# Designing an antibody against a Methanomicrobiales RNA-binding protein

The target is an RNA-binding protein from Methanomicrobiales, possibly a single domain of it: MKLLGTVVKTCGSRLLIVRCDAARLPRLYGDVFSRRLRPIGKVVDIFGNVASPYAAVFCRGDHSQSAGEKLYTKGDGKWQKSRN

The starting antibody Fv, numbered sequentially along each chain, is: VH: EVQLVESGGGLVQPGGSLRLSCAASGFTFSSYNMNWVRQAPGKGLEWVGEIETKPYSYTTHYAESVKGRFTISRDDSKNSLYLQMNSLKTEDTAVYYCARTEINEEGGEIKKLGLDPWGQGTTVTVSS VL: DIVMTQTPLSLSVTPGQPASISCKSSQSLWMSPDYTALNWVLQKPGQSPQRLIYEVSKRASGVPDRFSGSGSGTDFTLKISRVEAEDVGVYYCMQLIGNYTFGQGTKLEIK

The predicted pose of the binder on its target:
Amino acid sequence: MKLLGTVVKTCGSRLLIVRCDAARLPRLYGDVFSRRLRPIGKVVDIFGNVASPYAAVFCRGDHSQSAGEKLYTKGDGKWQKSRN
Amino acid sequence: EVQLVESGGGLVQPGGSLRLSCAASGFTFSSYNMNWVRQAPGKGLEWVGEIETKPYSYTTHYAESVKGRFTISRDDSKNSLYLQMNSLKTEDTAVYYCARTEINEEGGEIKKLGLDPWGQGTTVTVSS
Amino acid sequence: DIVMTQTPLSLSVTPGQPASISCKSSQSLWMSPDYTALNWVLQKPGQSPQRLIYEVSKRASGVPDRFSGSGSGTDFTLKISRVEAEDVGVYYCMQLIGNYTFGQGTKLEIK
Repeated sequence: MKLLGTVVKTCGSRLLIVRCDAARLPRLYGDVFSRRLRPIGKVVDIFGNVASPYAAVFCRGDHSQSAGEKLYTKGDGKWQKSRN
Repeated sequence: EVQLVESGGGLVQPGGSLRLSCAASGFTFSSYNMNWVRQAPGKGLEWVGEIETKPYSYTTHYAESVKGRFTISRDDSKNSLYLQMNSLKTEDTAVYYCARTEINEEGGEIKKLGLDPWGQGTTVTVSS
Repeated sequence: DIVMTQTPLSLSVTPGQPASISCKSSQSLWMSPDYTALNWVLQKPGQSPQRLIYEVSKRASGVPDRFSGSGSGTDFTLKISRVEAEDVGVYYCMQLIGNYTFGQGTKLEIK
């Protein structure tokens, strides 16, 4: 599993704002995992600028105290579409 | 030589308290998550809990059977791991092992490789 | 917590014969194409546990190649191609997602 980024802010109990690496942008609606390898939610938005991208992660449970935690995905979402 | 040595086991009455220690040597203790695992007499292994490193704020995780009664801590300057056991029950009778978590994070990936090494264990007996 | 179920719980083997131990998890342990969070741990008589197999099939340092692990998802197997006297002990499967959990153990004896 690959690093998504670090939680910089929590919005309510179930929305996390994650600082991402521009070279490792997640897939929209991709699964998100904690350091403990537990699925915690899904990417619901990707925003910010080229130098400072962010992901919004909607969680299955209360994650209001997740600031500073690293989060992970199963892949970076960079699929080359077949062109033949 | 990488080594883990537990101490502090003994006989205690139900409702009592006991503090276990684990001394580490031969590796950079502060860089590794550490665990307690126990084994009741004639029974299998049961994970008790894990403590993370300083960059992860020493966050702790516990098995449900001990949550609220046991507290894991560490002192990186002494290469030592601790288990504070309160409100002890007869079912807490076991050999207690400390064990190091091995994690591979190369290439921005995370893989847990398991517990290695394990200590020799210290015996806790909770009996009237 | 993920429940790990081993069969058999006890195994008696003639030296030189193969042995096989099954482990089933209550949830998939697959994390990615290159990682499944399953270990095997051996506890020899009178000794502390030791890591035997990690990532389903990778042998820990010093583990003989007669030990092999396989499986995927929820169904895993540890095999010993030719059992030796030094292989006596209790074998545990262990999962590494969230709170770590072990199977009940399989006691291997020589008959």

All structures and effects on binding described here are computational predictions, not measurements.

## 1. Light-chain S to D at position 32

If S to D at light-chain position 32 is introduced, binding is predicted to improve. In CDR-L1, serine only grazes target M1, whereas aspartate hydrogen-bonds to its backbone, probably anchoring the loop. Heavy-chain I110 also gains packing against target M1. This mutant becomes the reference, the design on which further substitutions are made.

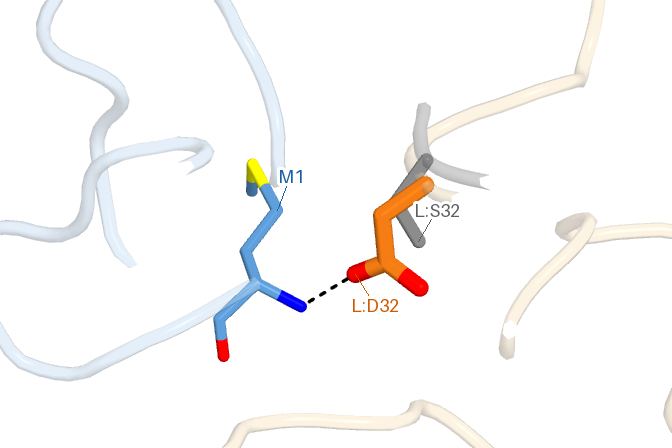
Light-chain S to D at position 32 beside target M1, with the old side chain gray, the new one orange and target residues blue. In every panel, a dashed line is a polar contact in that particular model; some don't hold up in repeat predictions, and the text doesn't count them.

## 2. Heavy-chain Y to D at position 56

The mutant with Y to D at heavy-chain position 56 seems, in the prediction, to bind less strongly than the reference. This CDR-H2 tyrosine hydrogen-bonds to target R35 and lies against R35, E69 and K70. Aspartate offers a salt bridge to R35, which apparently cannot replace the ring's broad contact. Tyrosine stays.

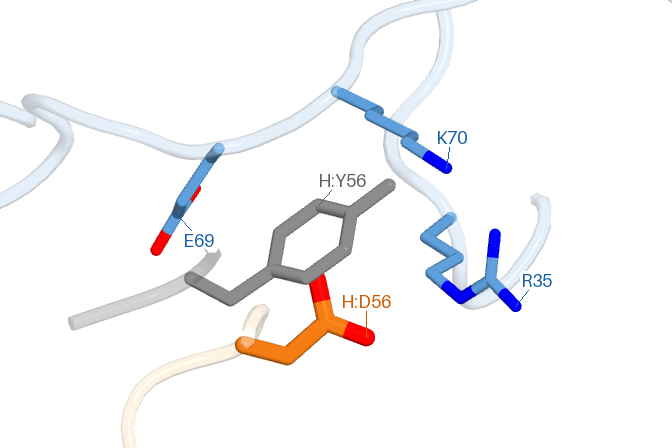
Heavy-chain Y to D at position 56, with target R35, E69 and K70.

## 3. Heavy-chain Y to W at position 56

Per the model, Y to W at heavy-chain position 56 probably impairs recognition. Tryptophan still covers target R35, E69 and K70 but loses the hydrogen bond to R35. Together with the aspartate mutant, this suggests that the site prefers both a ring and a well-placed polar group. Tyrosine supplies both and is retained.

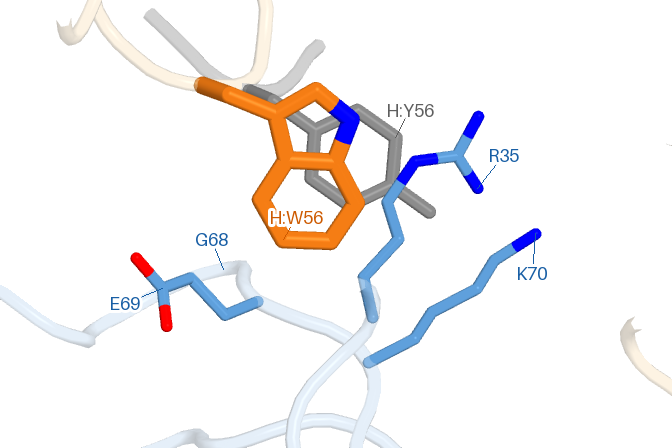
Heavy-chain Y to W at position 56, with target R35, G68, E69 and K70.

## 4. Light-chain D to I at position 32

For D to I at light-chain position 32, the model expects binding to fall sharply. An isoleucine side chain cannot reproduce aspartate's hydrogen bond to the target M1 backbone. That loss is only a plausible cause, because the mutant cannot be placed on the target with confidence. The reference keeps aspartate.

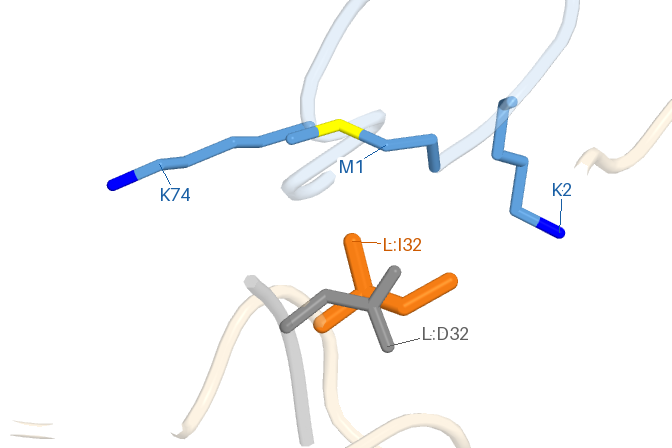
Light-chain D to I at position 32, with target M1, K2 and K74.

## 5. Heavy-chain N to V at position 33

The computed call on N to V at heavy-chain position 33 is improved binding. In CDR-H1, asparagine has no stable target contact and valine merely brushes target R35, so the benefit is probably indirect.

Heavy-chain E50 and E52 gain salt bridges to target R36 and R35, respectively, and heavy-chain Y56 moves its hydrogen bond from target R35 to the backbone of target K70. Valine may help the acidic side chains settle against the arginines. This mutant becomes the reference.

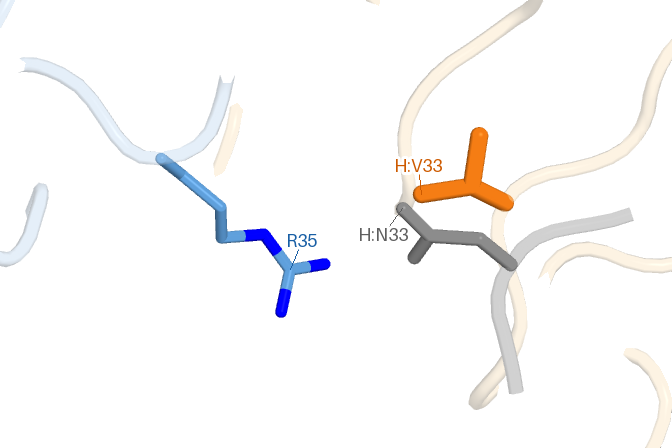
Heavy-chain N to V at position 33, with target R35.

## 6. Light-chain N to D at position 99

If N to D at light-chain position 99 is introduced, predicted binding stays about the same. This CDR-L3 residue trades a hydrogen bond with target R36 for a salt bridge. That arginine already pairs with heavy-chain E50, which may be why more negative charge adds little. Asparagine stays.

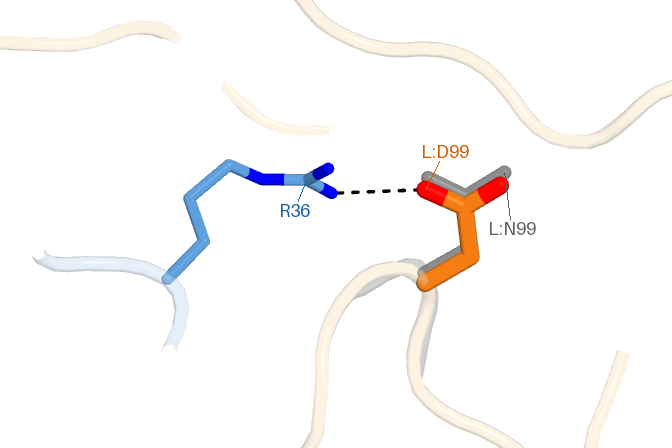
Light-chain N to D at position 99, with target R36.

## 7. Light-chain M to E at position 31

As modelled, the mutant with M to E at light-chain position 31 seems to bind far less strongly than the reference. Methionine reaches from CDR-L1 to a hydrophobic patch of target M1, F33 and L37. Glutamate makes no lasting contact, probably because burying a charge there is costly. Heavy-chain Y56 also loses contact with target E69 and its bond to the K70 backbone, though it regains its bond to R35. The reference is unchanged.

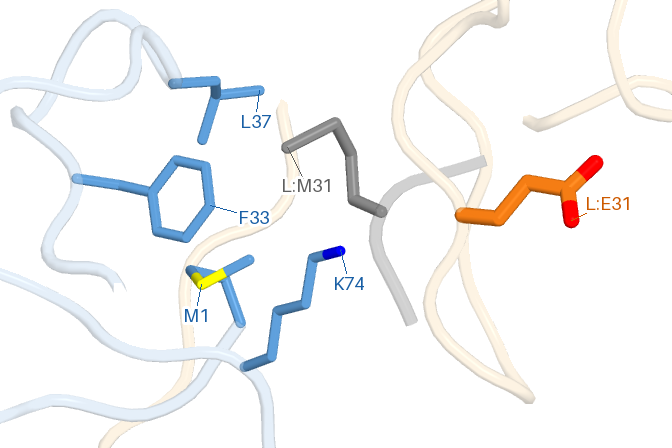
Light-chain M to E at position 31, with target M1, F33, L37 and K74.

## 8. Heavy-chain I to Y at position 110

Per the model, I to Y at heavy-chain position 110 probably enhances recognition. This CDR-H3 residue keeps its backbone hydrogen bond with target M1 and its packing against M1, R35 and Y72. Tyrosine additionally reaches target L37 and hydrogen-bonds to the R35 backbone, suggesting that a long ring with a polar tip fills the site better.

Elsewhere, light-chain D32 gains packing against target M1 and K74 and a hydrogen bond to the G75 backbone, while heavy-chain E105 loses its links to target R35 and Y72. This mutant becomes the reference.

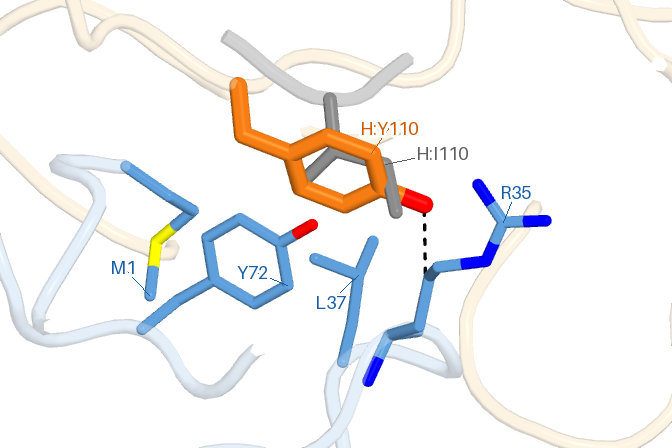
Heavy-chain I to Y at position 110, with target M1, R35, L37 and Y72.

## 9. Heavy-chain G to Y at position 108

For G to Y at heavy-chain position 108, the model expects a steep fall in binding. The CDR-H3 glycine pairs backbone to backbone with target L3, a strand residue. Tyrosine loses that hydrogen bond and only skims target M1 and Y72. The pairing probably depends on glycine's small size or conformational freedom. Glycine stays.

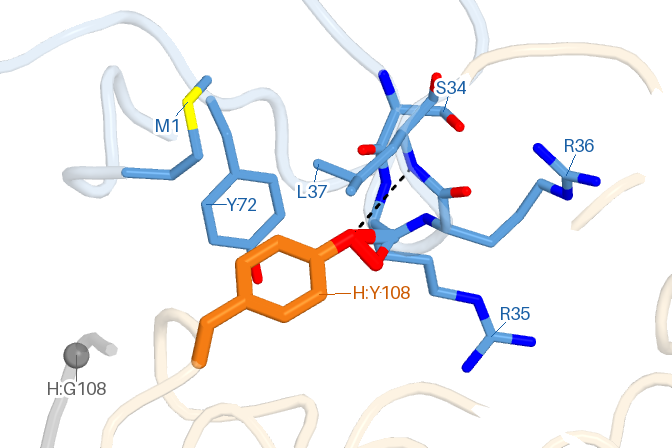
Heavy-chain G to Y at position 108, with the old binder laid onto the new pose beside target M1, S34, R35, R36, L37 and Y72.

## 10. Heavy-chain K to R at position 111

The computed call on K to R at heavy-chain position 111 is essentially unchanged binding. Neither residue holds a steady contact with the target from this CDR-H3 position, and the charge is conserved. The reference keeps lysine.

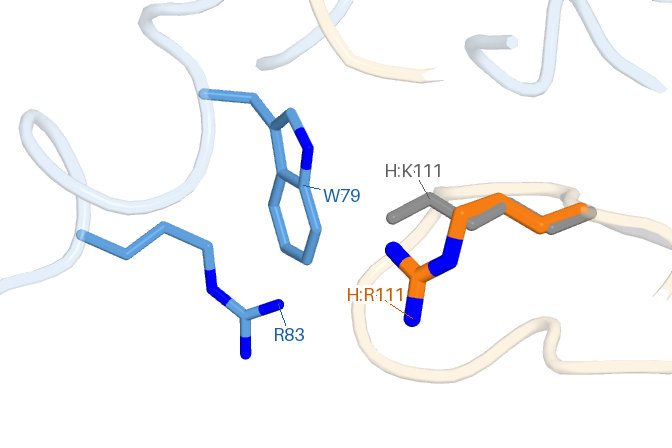
Heavy-chain K to R at position 111, with target W79 and R83.

## 11. Heavy-chain Y to N at position 110

If Y to N at heavy-chain position 110 is introduced, binding is predicted to weaken greatly. The antibody adopts a different pose, in which asparagine hydrogen-bonds to target R35 and rests against R35 and R36. Its contacts with target M1, L37 and Y72 are gone. Since isoleucine and tyrosine both engage M1 and Y72, hydrophobic bulk here probably holds the loop in place. Tyrosine is retained.

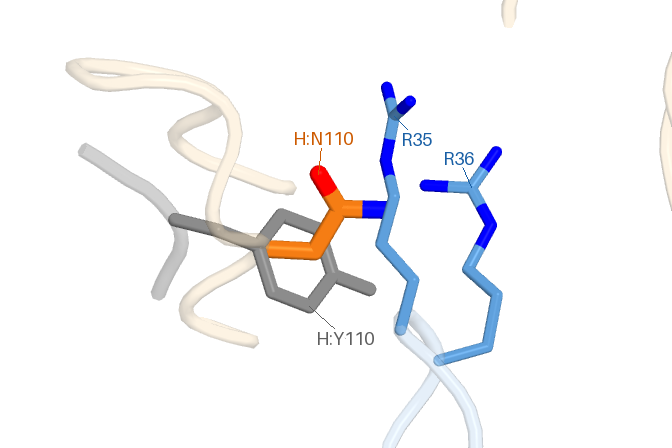
Heavy-chain Y to N at position 110, with the old binder laid onto the new pose beside target R35 and R36.

## 12. Heavy-chain N to K at position 104

The mutant with N to K at heavy-chain position 104 seems, by computation, to bind about as strongly as the reference. The CDR-H3 asparagine has no consistent target contact, while lysine puts a positive charge near target R83. Any repulsion may be offset by new contacts: heavy-chain E105 with target Y72, heavy-chain E109 with target W79, and light-chain D34 with target G77. The substitution is not carried forward.

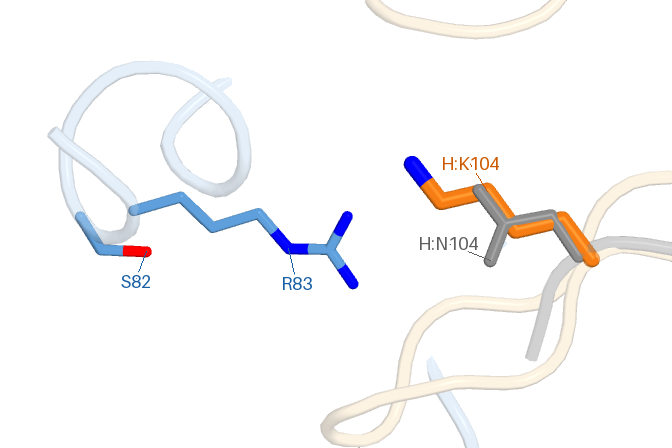
Heavy-chain N to K at position 104, with target S82 and R83.

## 13. Heavy-chain P to Q at position 55

Per the model, P to Q at heavy-chain position 55 probably leaves recognition intact. The CDR-H2 proline lightly touches target A67, G68 and E69, and glutamine hydrogen-bonds to the G68 backbone. That bond may only repay the loss of proline's rigidity. Proline stays.

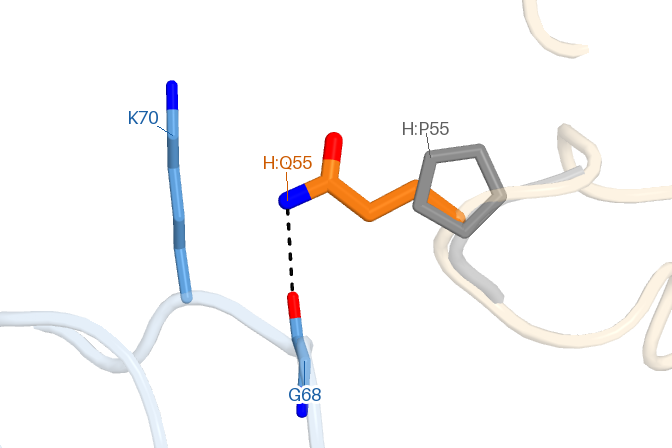
Heavy-chain P to Q at position 55, with target G68 and K70.

## 14. Heavy-chain K to N at position 112

For K to N at heavy-chain position 112, the model expects binding to fall. This CDR-H3 lysine lies against target R36 and L37, whereas asparagine scarcely reaches R36. Lysine's long aliphatic stem probably provides useful packing, even beside an arginine. New contacts from heavy-chain E50, I103 and E105 do not compensate, and lysine stays.

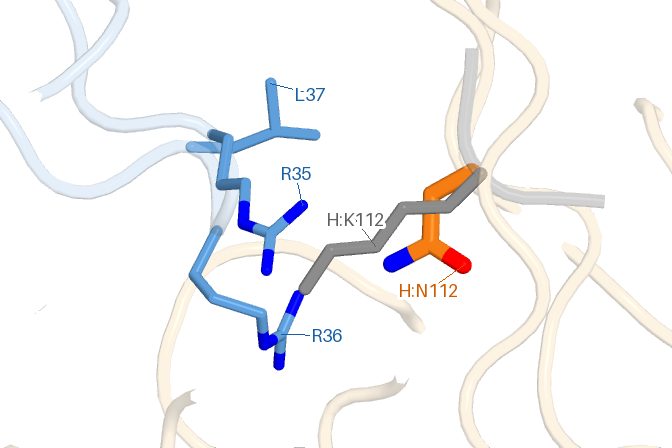
Heavy-chain K to N at position 112, with target R35, R36 and L37.

## 15. Light-chain D to L at position 32

The computed call on D to L at light-chain position 32 is much weaker binding. Leucine sits against target M1, K2 and K74 but lacks aspartate's hydrogen bonds to the M1 and G75 backbones. Heavy-chain Y110 also loses its packing against target M1. Serine, isoleucine and leucine all trail aspartate, suggesting that the site rewards a carboxylate able to reach the backbone. The reference is unchanged.

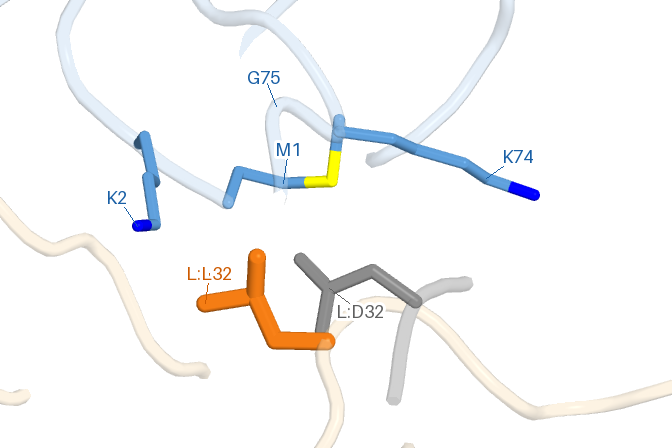
Light-chain D to L at position 32, with target M1, K2, K74 and G75.

## What this target wants from a binder

The best design is mutant 8, which combines light-chain S to D at position 32, heavy-chain N to V at position 33 and heavy-chain I to Y at position 110. Its interface is modelled with confidence, and its predicted binding is far better than that of the starting antibody.

Its sequence is: VH: EVQLVESGGGLVQPGGSLRLSCAASGFTFSSYVMNWVRQAPGKGLEWVGEIETKPYSYTTHYAESVKGRFTISRDDSKNSLYLQMNSLKTEDTAVYYCARTEINEEGGEYKKLGLDPWGQGTTVTVSS VL: DIVMTQTPLSLSVTPGQPASISCKSSQSLWMDPDYTALNWVLQKPGQSPQRLIYEVSKRASGVPDRFSGSGSGTDFTLKISRVEAEDVGVYYCMQLIGNYTFGQGTKLEIK

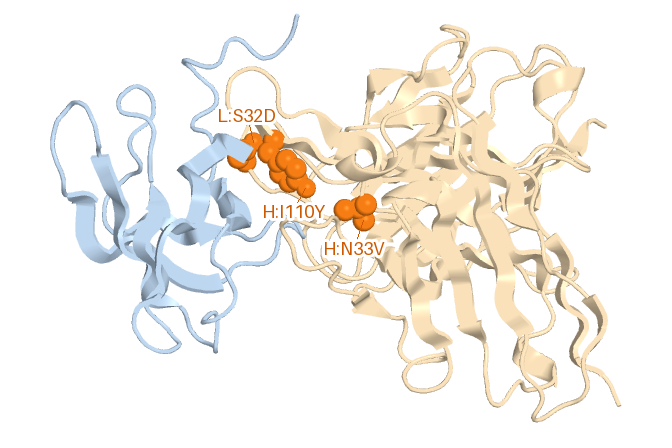
The final complex, with the target pale blue, the binder pale orange and side chains that differ from the start as orange spheres.

The predictions favor a binder that surrounds target R35, R36 and L37. The arginines pair with acidic heavy-chain E50 and E52, apparently helped by valine at heavy-chain position 33. Tyrosines at heavy-chain positions 56 and 110 combine packing with hydrogen bonds to the target backbone, and a long side chain suits heavy-chain position 112. Around the target's N-terminus, the preferred residues are hydrophobic methionine at light-chain position 31, hydrogen-bonding aspartate at light-chain position 32 and glycine at heavy-chain position 108.

The predictions most strongly disfavor a negative charge at light-chain position 31, aliphatic side chains at light-chain position 32, bulk at heavy-chain position 108 and a small polar residue at heavy-chain position 110. They also discourage replacing heavy-chain Y56 or shortening heavy-chain K112. A new salt bridge at light-chain position 99 or hydrogen bond at heavy-chain position 55 brings no clear predicted gain on its own.